A binder at this site on a type 1 glutamine amidotransferase has to satisfy mixed chemistry. Prolines and aromatic rings lie among charged side chains and exposed backbone, and any polar group that gives up water on binding needs a new partner. The binding outcomes described here, like the structures, come from computational prediction rather than measurement.

The target sequence is: MQACFFQHVPFEGLAFIAEWAQNRDVSLRRVALYKNEPLPSLDSCDALIVMGGPMGAADEEAHSWLKQEKQFIEKAIEANKVVMGICLGAQIIASVLGARVFKNADKEIGWFPVDKISHAGPFALVRRLPEQFMAFHWHGDTFDIPAGAVHLAESAACRNQGFIYGNRIVALQFHLESNRSGIEALIENCGSELISAPFIQTAEEIRQGYPHIESSNSLMAGLMDEIIEEHT

The starting binder, a nanobody, is: EVQLVESGGGLVQPGGSLTLSCAASGFTDSTALYAWYRQAPGKKRELVAAINSKGLGNYMDSVKGRFTISRDNAKNSVYLQMNSLRAEDTAVYYCARISILETDKVSWGQGTLVTVSS

Backbone model:
């Protein structure tokens, strides 16, 4: 199995997902969009993982690769590939599926619980998540739930924390993959966003939440295992 | 064990006011965020208001200007002042405590019923 991943900025890579892939002998192909690397052939990717980034999902004029990225994601969905998006990646998937992406009422930065939306569905991925879990957040935008998608999760600051489209497309506004070095890189590169607001933690508060990394990464591993097992 | 006890619910006419209280105990973490949620019959539980440890609050759009969340750290208590109440505000209101440091990430109260009816 080969997973391709789209990286929008040097400091927002796969984090824990890279460790998961190594432990499962999943081959990884990185596409560094910020270096204008060419998109792979669709047939070379069994799964596509779209990472986060500081840009907006509609910034196609500022980032020439974004239009081509969206077209590739659309074709991947049409070809029934596994597609996962995280943070900006989730917003891009929502946009490709015809949903609005817009500013959330509050920026949400730091460790906050996410509530799973109760469903009577057969989705094994939904069953892997607890009713409530701690996740890492760093976002100011949100999205509408696309038509035909299942609303997965919400938080105090953001109603639309994720969705599932069909049984192969997963979008998560929050991070379960974050590790210590990745969060420190976000603080270093985006620390000017850590202003005093209801749902923005200080760098010190974010660091106090580092004990949550292991449990969140364990949830990520379970989600990734479920996605791979269902489509192998 | 974190415990949250809500009080102050009841029957009120449209345009009226109520103050909900939530007394919290059984914790050591001072950085917790508090929130009020509500659940109307047949509806999903929804966030109403939240307040962080520094006293900064945020509100759902339909209650902005009518509801005020506040906290008294000395009493470990959180309040929701509800003014200009409407029929659609009828719900069971739940206090929630959200902690970064504690093993129970969110603690819930038992709920207090608010009925807005003429």

Numbering runs sequentially along each chain, not by an antibody scheme. The binder's second hypervariable loop, CDR2, lies against a target loop around Pro198, while CDR3 reaches the target's Pro113 strand and a helix carrying Gln208. Each variant is made from and compared with the reference, the best design so far.

The first variant changes asparagine 52 to isoleucine in CDR2 and leucine 101 to isoleucine in CDR3. Asn52 hydrogen-bonds to the target backbone at Ala197 and Pro198, and Leu101 rests against target Gln208. The pair is predicted to be harmful. No reliable bound arrangement emerges, though isoleucine's inability to form side-chain hydrogen bonds is a plausible cause.

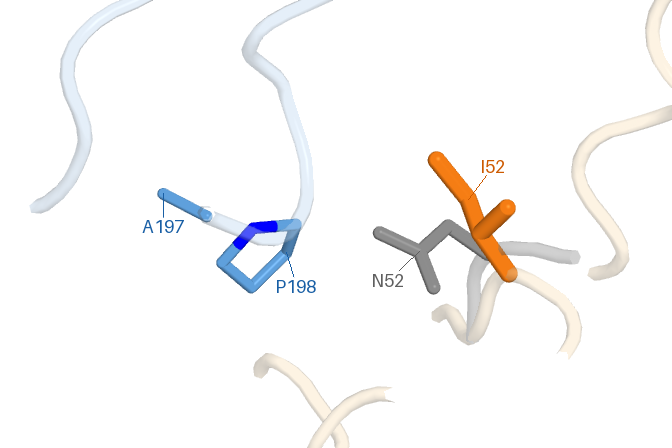
Asparagine 52 to isoleucine is overlaid on the reference pose near target Ala197 and Pro198, with the old side chain gray, the new one orange and target residues blue. The close-ups each come from a single predicted structure, whose polar contacts are dashed; the text follows the consensus of the predictions, so the two can differ.

Next, asparagine 52 to serine accompanies serine 53 to threonine. Asn52 holds the target backbone, whereas Ser53 only grazes target Glu205. These substitutions are predicted to diminish binding, and again the binder cannot be placed with confidence. Serine may be too short to reach asparagine's partners, although Thr53 could contribute.

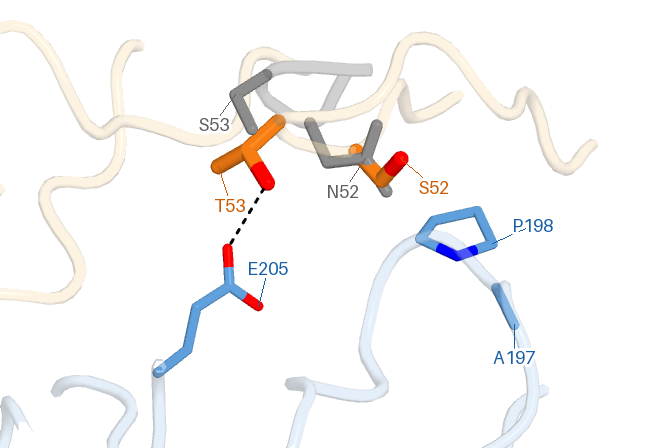
Asparagine 52 to serine and serine 53 to threonine appear with target Ala197, Pro198 and Glu205.

Valine 106 to threonine alters a CDR3 residue that lies against target Pro113 and Gln132. The substitution is predicted to be harmless, and the reference stays. Thr106 trades that packing for a backbone hydrogen bond with Gln132, while binder Leu56 loses contact with target Ala197. The gain and losses may roughly cancel.

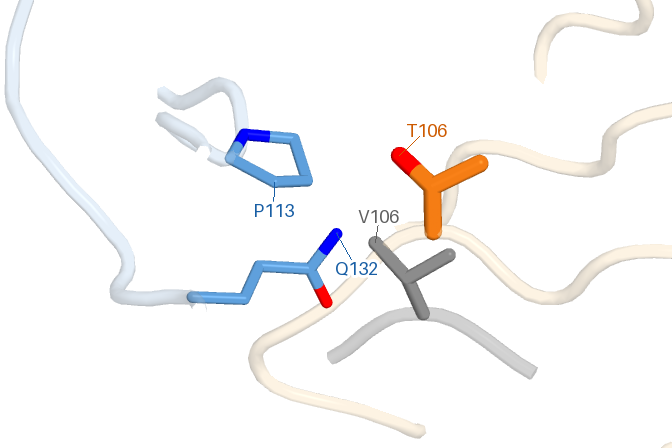
Valine 106 to threonine is shown beside target Pro113 and Gln132.

Back in CDR2, lysine 54 to arginine comes with leucine 56 to alanine. Lys54 forms a salt bridge with target Glu205, and Leu56 covers target Ser196 through Pro198. This variant is predicted to boost binding greatly and becomes the reference. Arg54 keeps the salt bridge and adds a hydrogen bond to the target's Ile200 backbone, while Ala56 still meets Ser196 and Ala197. Arginine's broad guanidinium group can serve two partners, which may explain the gain, but alanine's share is unresolved. Binder Lys44 also comes near the like-charged target Arg159.

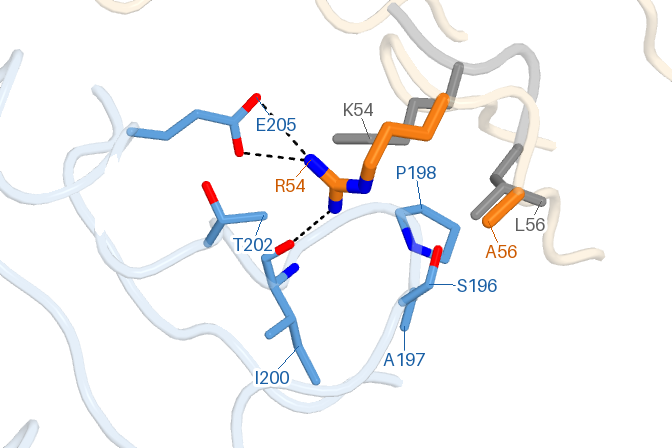
Lysine 54 to arginine and leucine 56 to alanine appear with target Ser196, Ala197, Ile200 and Glu205.

In CDR3, isoleucine 100 to leucine is paired with valine 106 to tryptophan. Ile100 contacts target Gln201 and Glu205 and makes a backbone hydrogen bond with His212; Val106 touches target Pro113. The combination is predicted to be harmful. Leu100 meets target Trp111 instead, and Trp106 reaches Pro113 and Ala156. Either the altered branching or the bulky ring could shift CDR3 away from the helix.

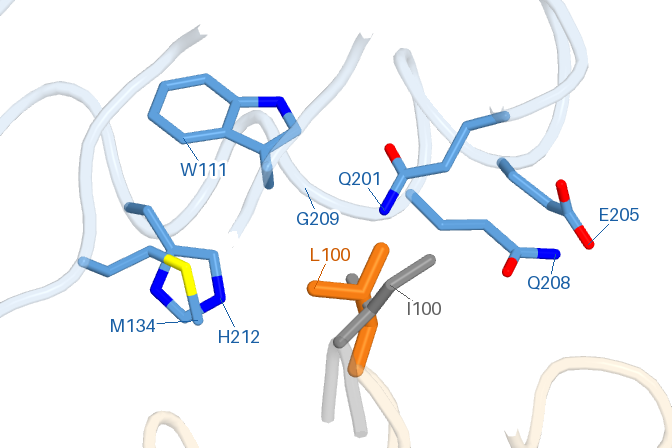
Isoleucine 100 to leucine is shown among target Trp111, Gln201, Glu205 and His212.

Isoleucine 98 to valine removes one carbon from a CDR3 side chain resting on target Pro113. Binding is predicted to diminish. Val98 still touches the proline, but binder Leu33 loses contact with target Pro198. The smaller residue probably fills the space less well.

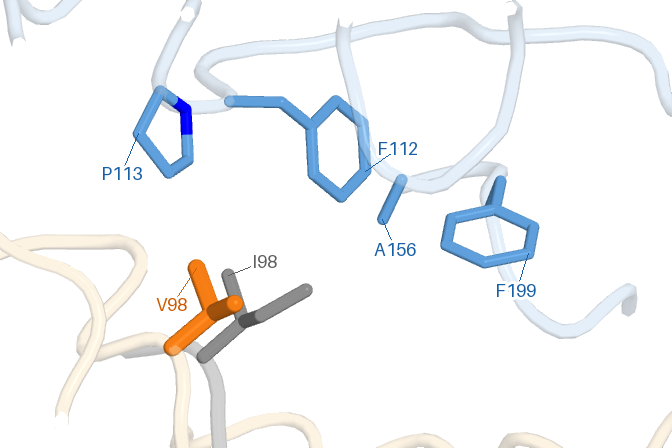
Isoleucine 98 to valine appears with target Phe112, Pro113, Ala156 and Phe199.

Arginine 54 to serine and isoleucine 100 to tyrosine change both loops. Arg54 bonds to target Ile200 and Glu205, while Ile100 lies along target Gln201, Glu205 and His212. The variant is predicted to be very harmful, and it yields no dependable pose. Serine lacks arginine's reach and charge, and tyrosine may crowd the helix; either could be responsible.

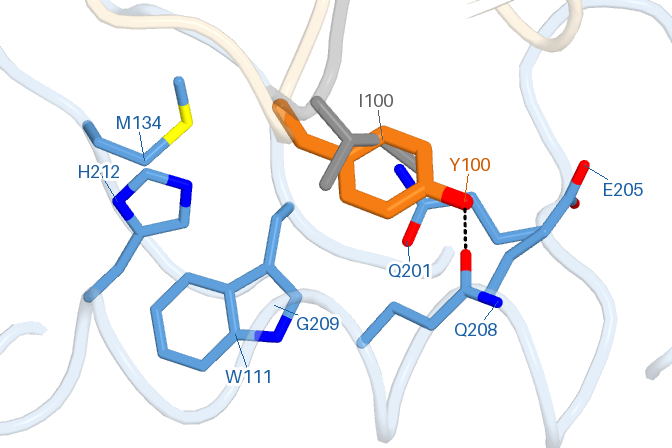
Isoleucine 100 to tyrosine is shown among target Trp111, Glu205, Gln208 and His212.

Another variant combines isoleucine 98 to leucine with aspartate 104 to serine. Ile98 sits on target Pro113, and Asp104 only brushes that proline and target Gln132 through Met134. Together they are predicted to be harmless, and neither is kept. Leu98 preserves the proline contact and Ser104 has no lasting partner, suggesting that an equally large hydrophobe suffices at position 98.

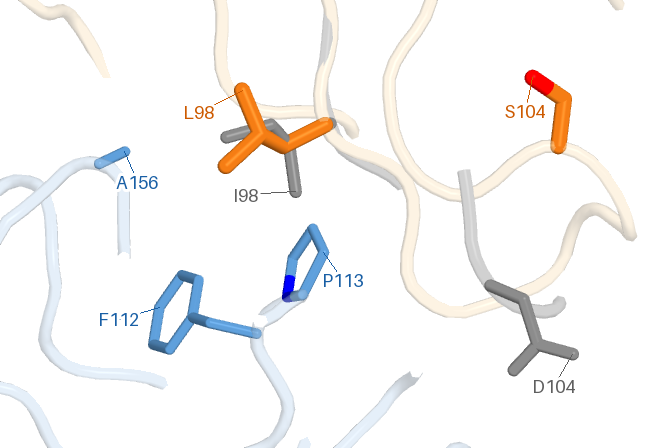
Isoleucine 98 to leucine and aspartate 104 to serine appear near target Phe112, Pro113 and Ala156, with the reference overlaid on the variant's pose.

Asparagine 58 to tyrosine replaces a CDR2 residue that hydrogen-bonds to target Asp106 and touches Pro198. This single substitution is predicted to be very helpful and is carried forward. Tyr58 lies across target Asp106, Pro198 and Phe199, so broader coverage probably outweighs the lost hydrogen bond. Neighbouring contacts also rearrange: binder Leu47 and Ala50 give up Phe199, for example, and binder Ala56 gains Pro198.

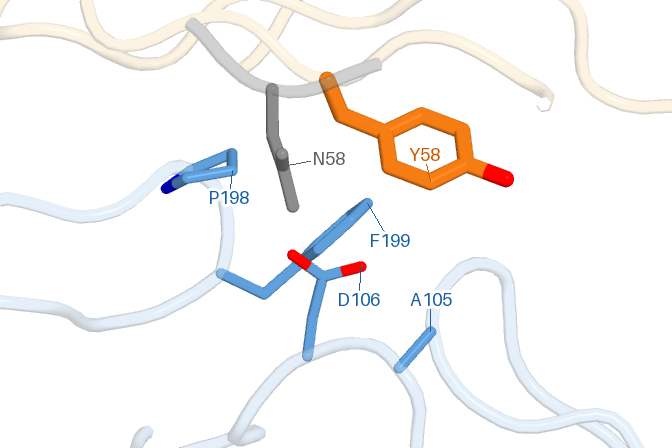
Asparagine 58 to tyrosine is shown with target Ala105, Asp106, Pro198 and Phe199.

Tyrosine 58 to lysine then comes with lysine 105 to phenylalanine in CDR3. Tyr58 covers the patch just described, while Lys105 scarcely reaches target Gln132. The pair is predicted to boost binding and gives the new reference. Lys58 retains tyrosine's packing partners and adds a salt bridge to target Asp106. Phe105 spreads over target Pro113, Gln132, Phe133 and Met134, and binder Ile100 exchanges target Gln201 for Trp111. Charge pairing and nonpolar burial are both plausible benefits, but this variant cannot separate them.

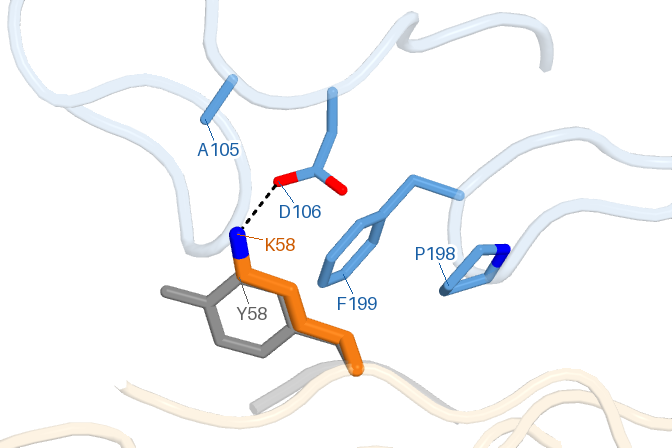
Tyrosine 58 to lysine is shown with target Ala105, Asp106, Pro198 and Phe199.

Isoleucine 98 to phenylalanine and valine 106 to threonine alter two residues touching target Pro113, with Val106 also meeting Gln132. The changes are predicted to be harmless, leaving the reference in place. Phe98 stays on the proline and Thr106 hydrogen-bonds to Gln132, so this patch seems to accept a ring and a hydroxyl without rewarding them.

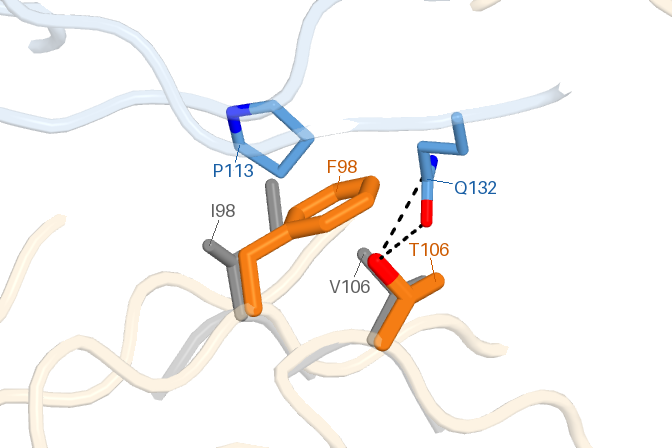
Isoleucine 98 to phenylalanine and valine 106 to threonine appear beside target Pro113 and Gln132.

Glycine 57 to threonine and glutamate 102 to aspartate involve residues that skim target Pro198 and His212, respectively. Predicted binding is essentially unchanged, and neither is retained. Thr57 remains marginal and Asp102 has no persistent contact. Both probably lie too far out to matter much, although some contacts shift elsewhere, including lost packing on target Gln208.

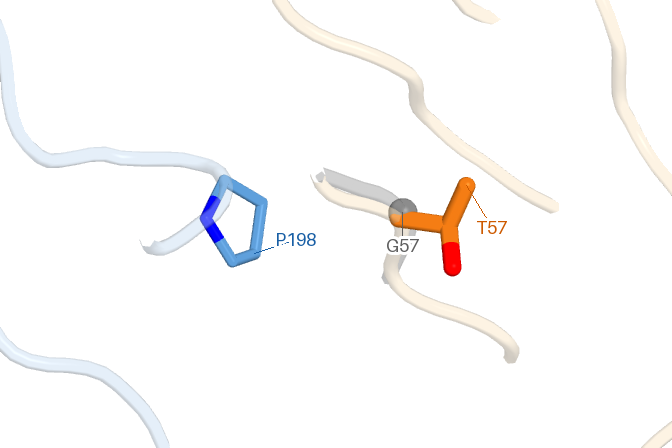
Glycine 57 to threonine is shown beside target Pro198.

Asparagine 52 to serine now joins arginine 54 to asparagine. In this reference, Asn52 bonds to the target's Ala197 backbone, while Arg54 bonds to its Ile200 backbone and leans on Thr202. The variant is predicted to diminish binding sharply. Ser52 still touches target Pro198, but Asn54 hardly reaches the loop. Both backbone hydrogen bonds disappear, a likely cost of shortening the side chains.

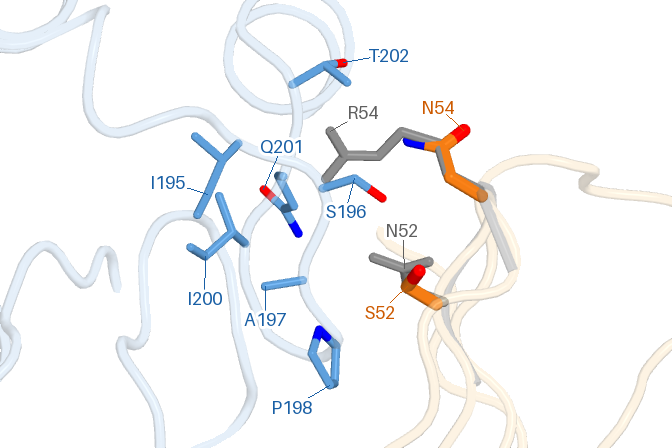
Asparagine 52 to serine and arginine 54 to asparagine appear with target Ala197, Pro198, Ile200 and Thr202.

Arginine 54 to isoleucine, on its own, replaces the partner of target Ile200 and Thr202. It is predicted to be very harmful. Ile54 settles against target Ser196 with no side-chain donor for the backbone, and several CDR3 contacts fall away. With no second substitution involved, this is the clearest evidence that position 54 matters, probably through its reach and hydrogen bonding.

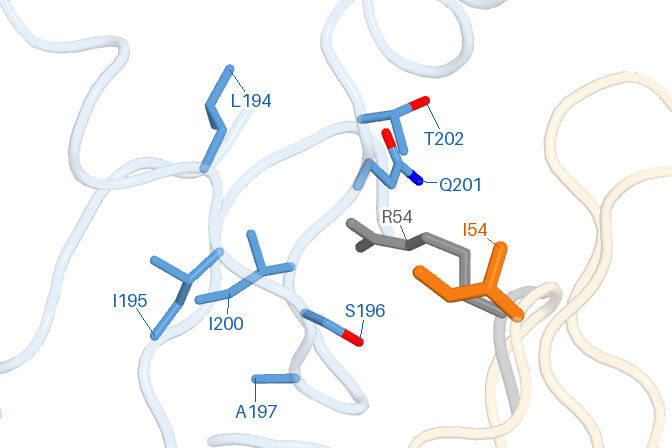
Arginine 54 to isoleucine is shown with target Ser196, Ile200 and Thr202.

Arginine 54 to methionine is combined with lysine 58 to tryptophan. Arg54 engages target Ile200 and Thr202, and Lys58 pairs with target Asp106 while covering Pro198 and Phe199. These substitutions are predicted to diminish binding. Met54 keeps the Thr202 contact without the backbone bond, and Trp58 still covers the loop but offers Asp106 a hydrogen bond in place of the salt bridge. Either loss could explain the decline.

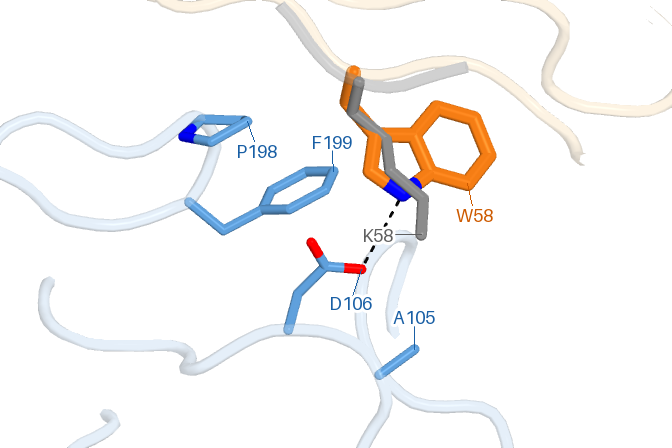
Lysine 58 to tryptophan is shown with target Ala105, Asp106, Pro198 and Phe199.

The best design overall carries lysine 54 to arginine, leucine 56 to alanine, asparagine 58 to lysine and lysine 105 to phenylalanine, which together are predicted to boost binding greatly over the start.

Its sequence is: EVQLVESGGGLVQPGGSLTLSCAASGFTDSTALYAWYRQAPGKKRELVAAINSRGAGKYMDSVKGRFTISRDNAKNSVYLQMNSLRAEDTAVYYCARISILETDFVSWGQGTLVTVSS

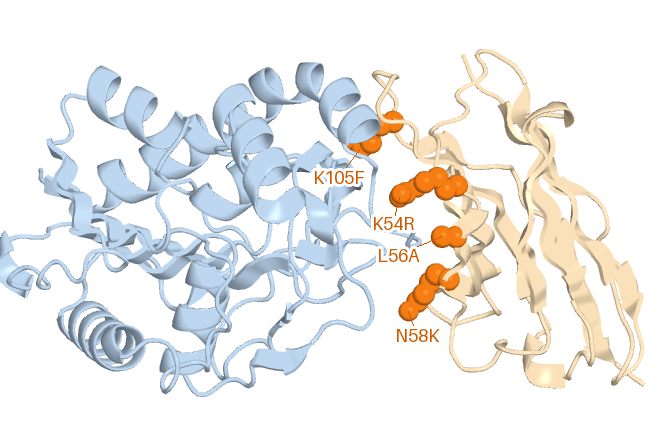
The whole complex shows the target in pale blue and the binder in pale orange, with side chains that differ from the start as orange spheres.

For this target, the predictions favor a CDR2 that hydrogen-bonds to exposed loop backbone, with Arg54 reaching target Ile200 and Asn52 reaching Ala197. Alanine suffices at binder position 56. Position 58 is best served by a side chain long enough to cover target Pro198 and Phe199, and lysine there also pairs with target Asp106. In CDR3, the favored arrangement has a hydrophobe at least as large as isoleucine at 98, Ile100 against the helix, and Phe105 over target Pro113 and Met134, although Phe105 is only tested alongside Lys58.

Binder positions 57, 102 and 104 appear tolerant, as does threonine at 106. The clearest things to avoid are a side chain at 54 that cannot bond to the target backbone and a smaller one at 98. Replacing Asn52 or Ile100, or placing tryptophan at 106, also looks unfavorable, though that evidence comes entirely from paired substitutions.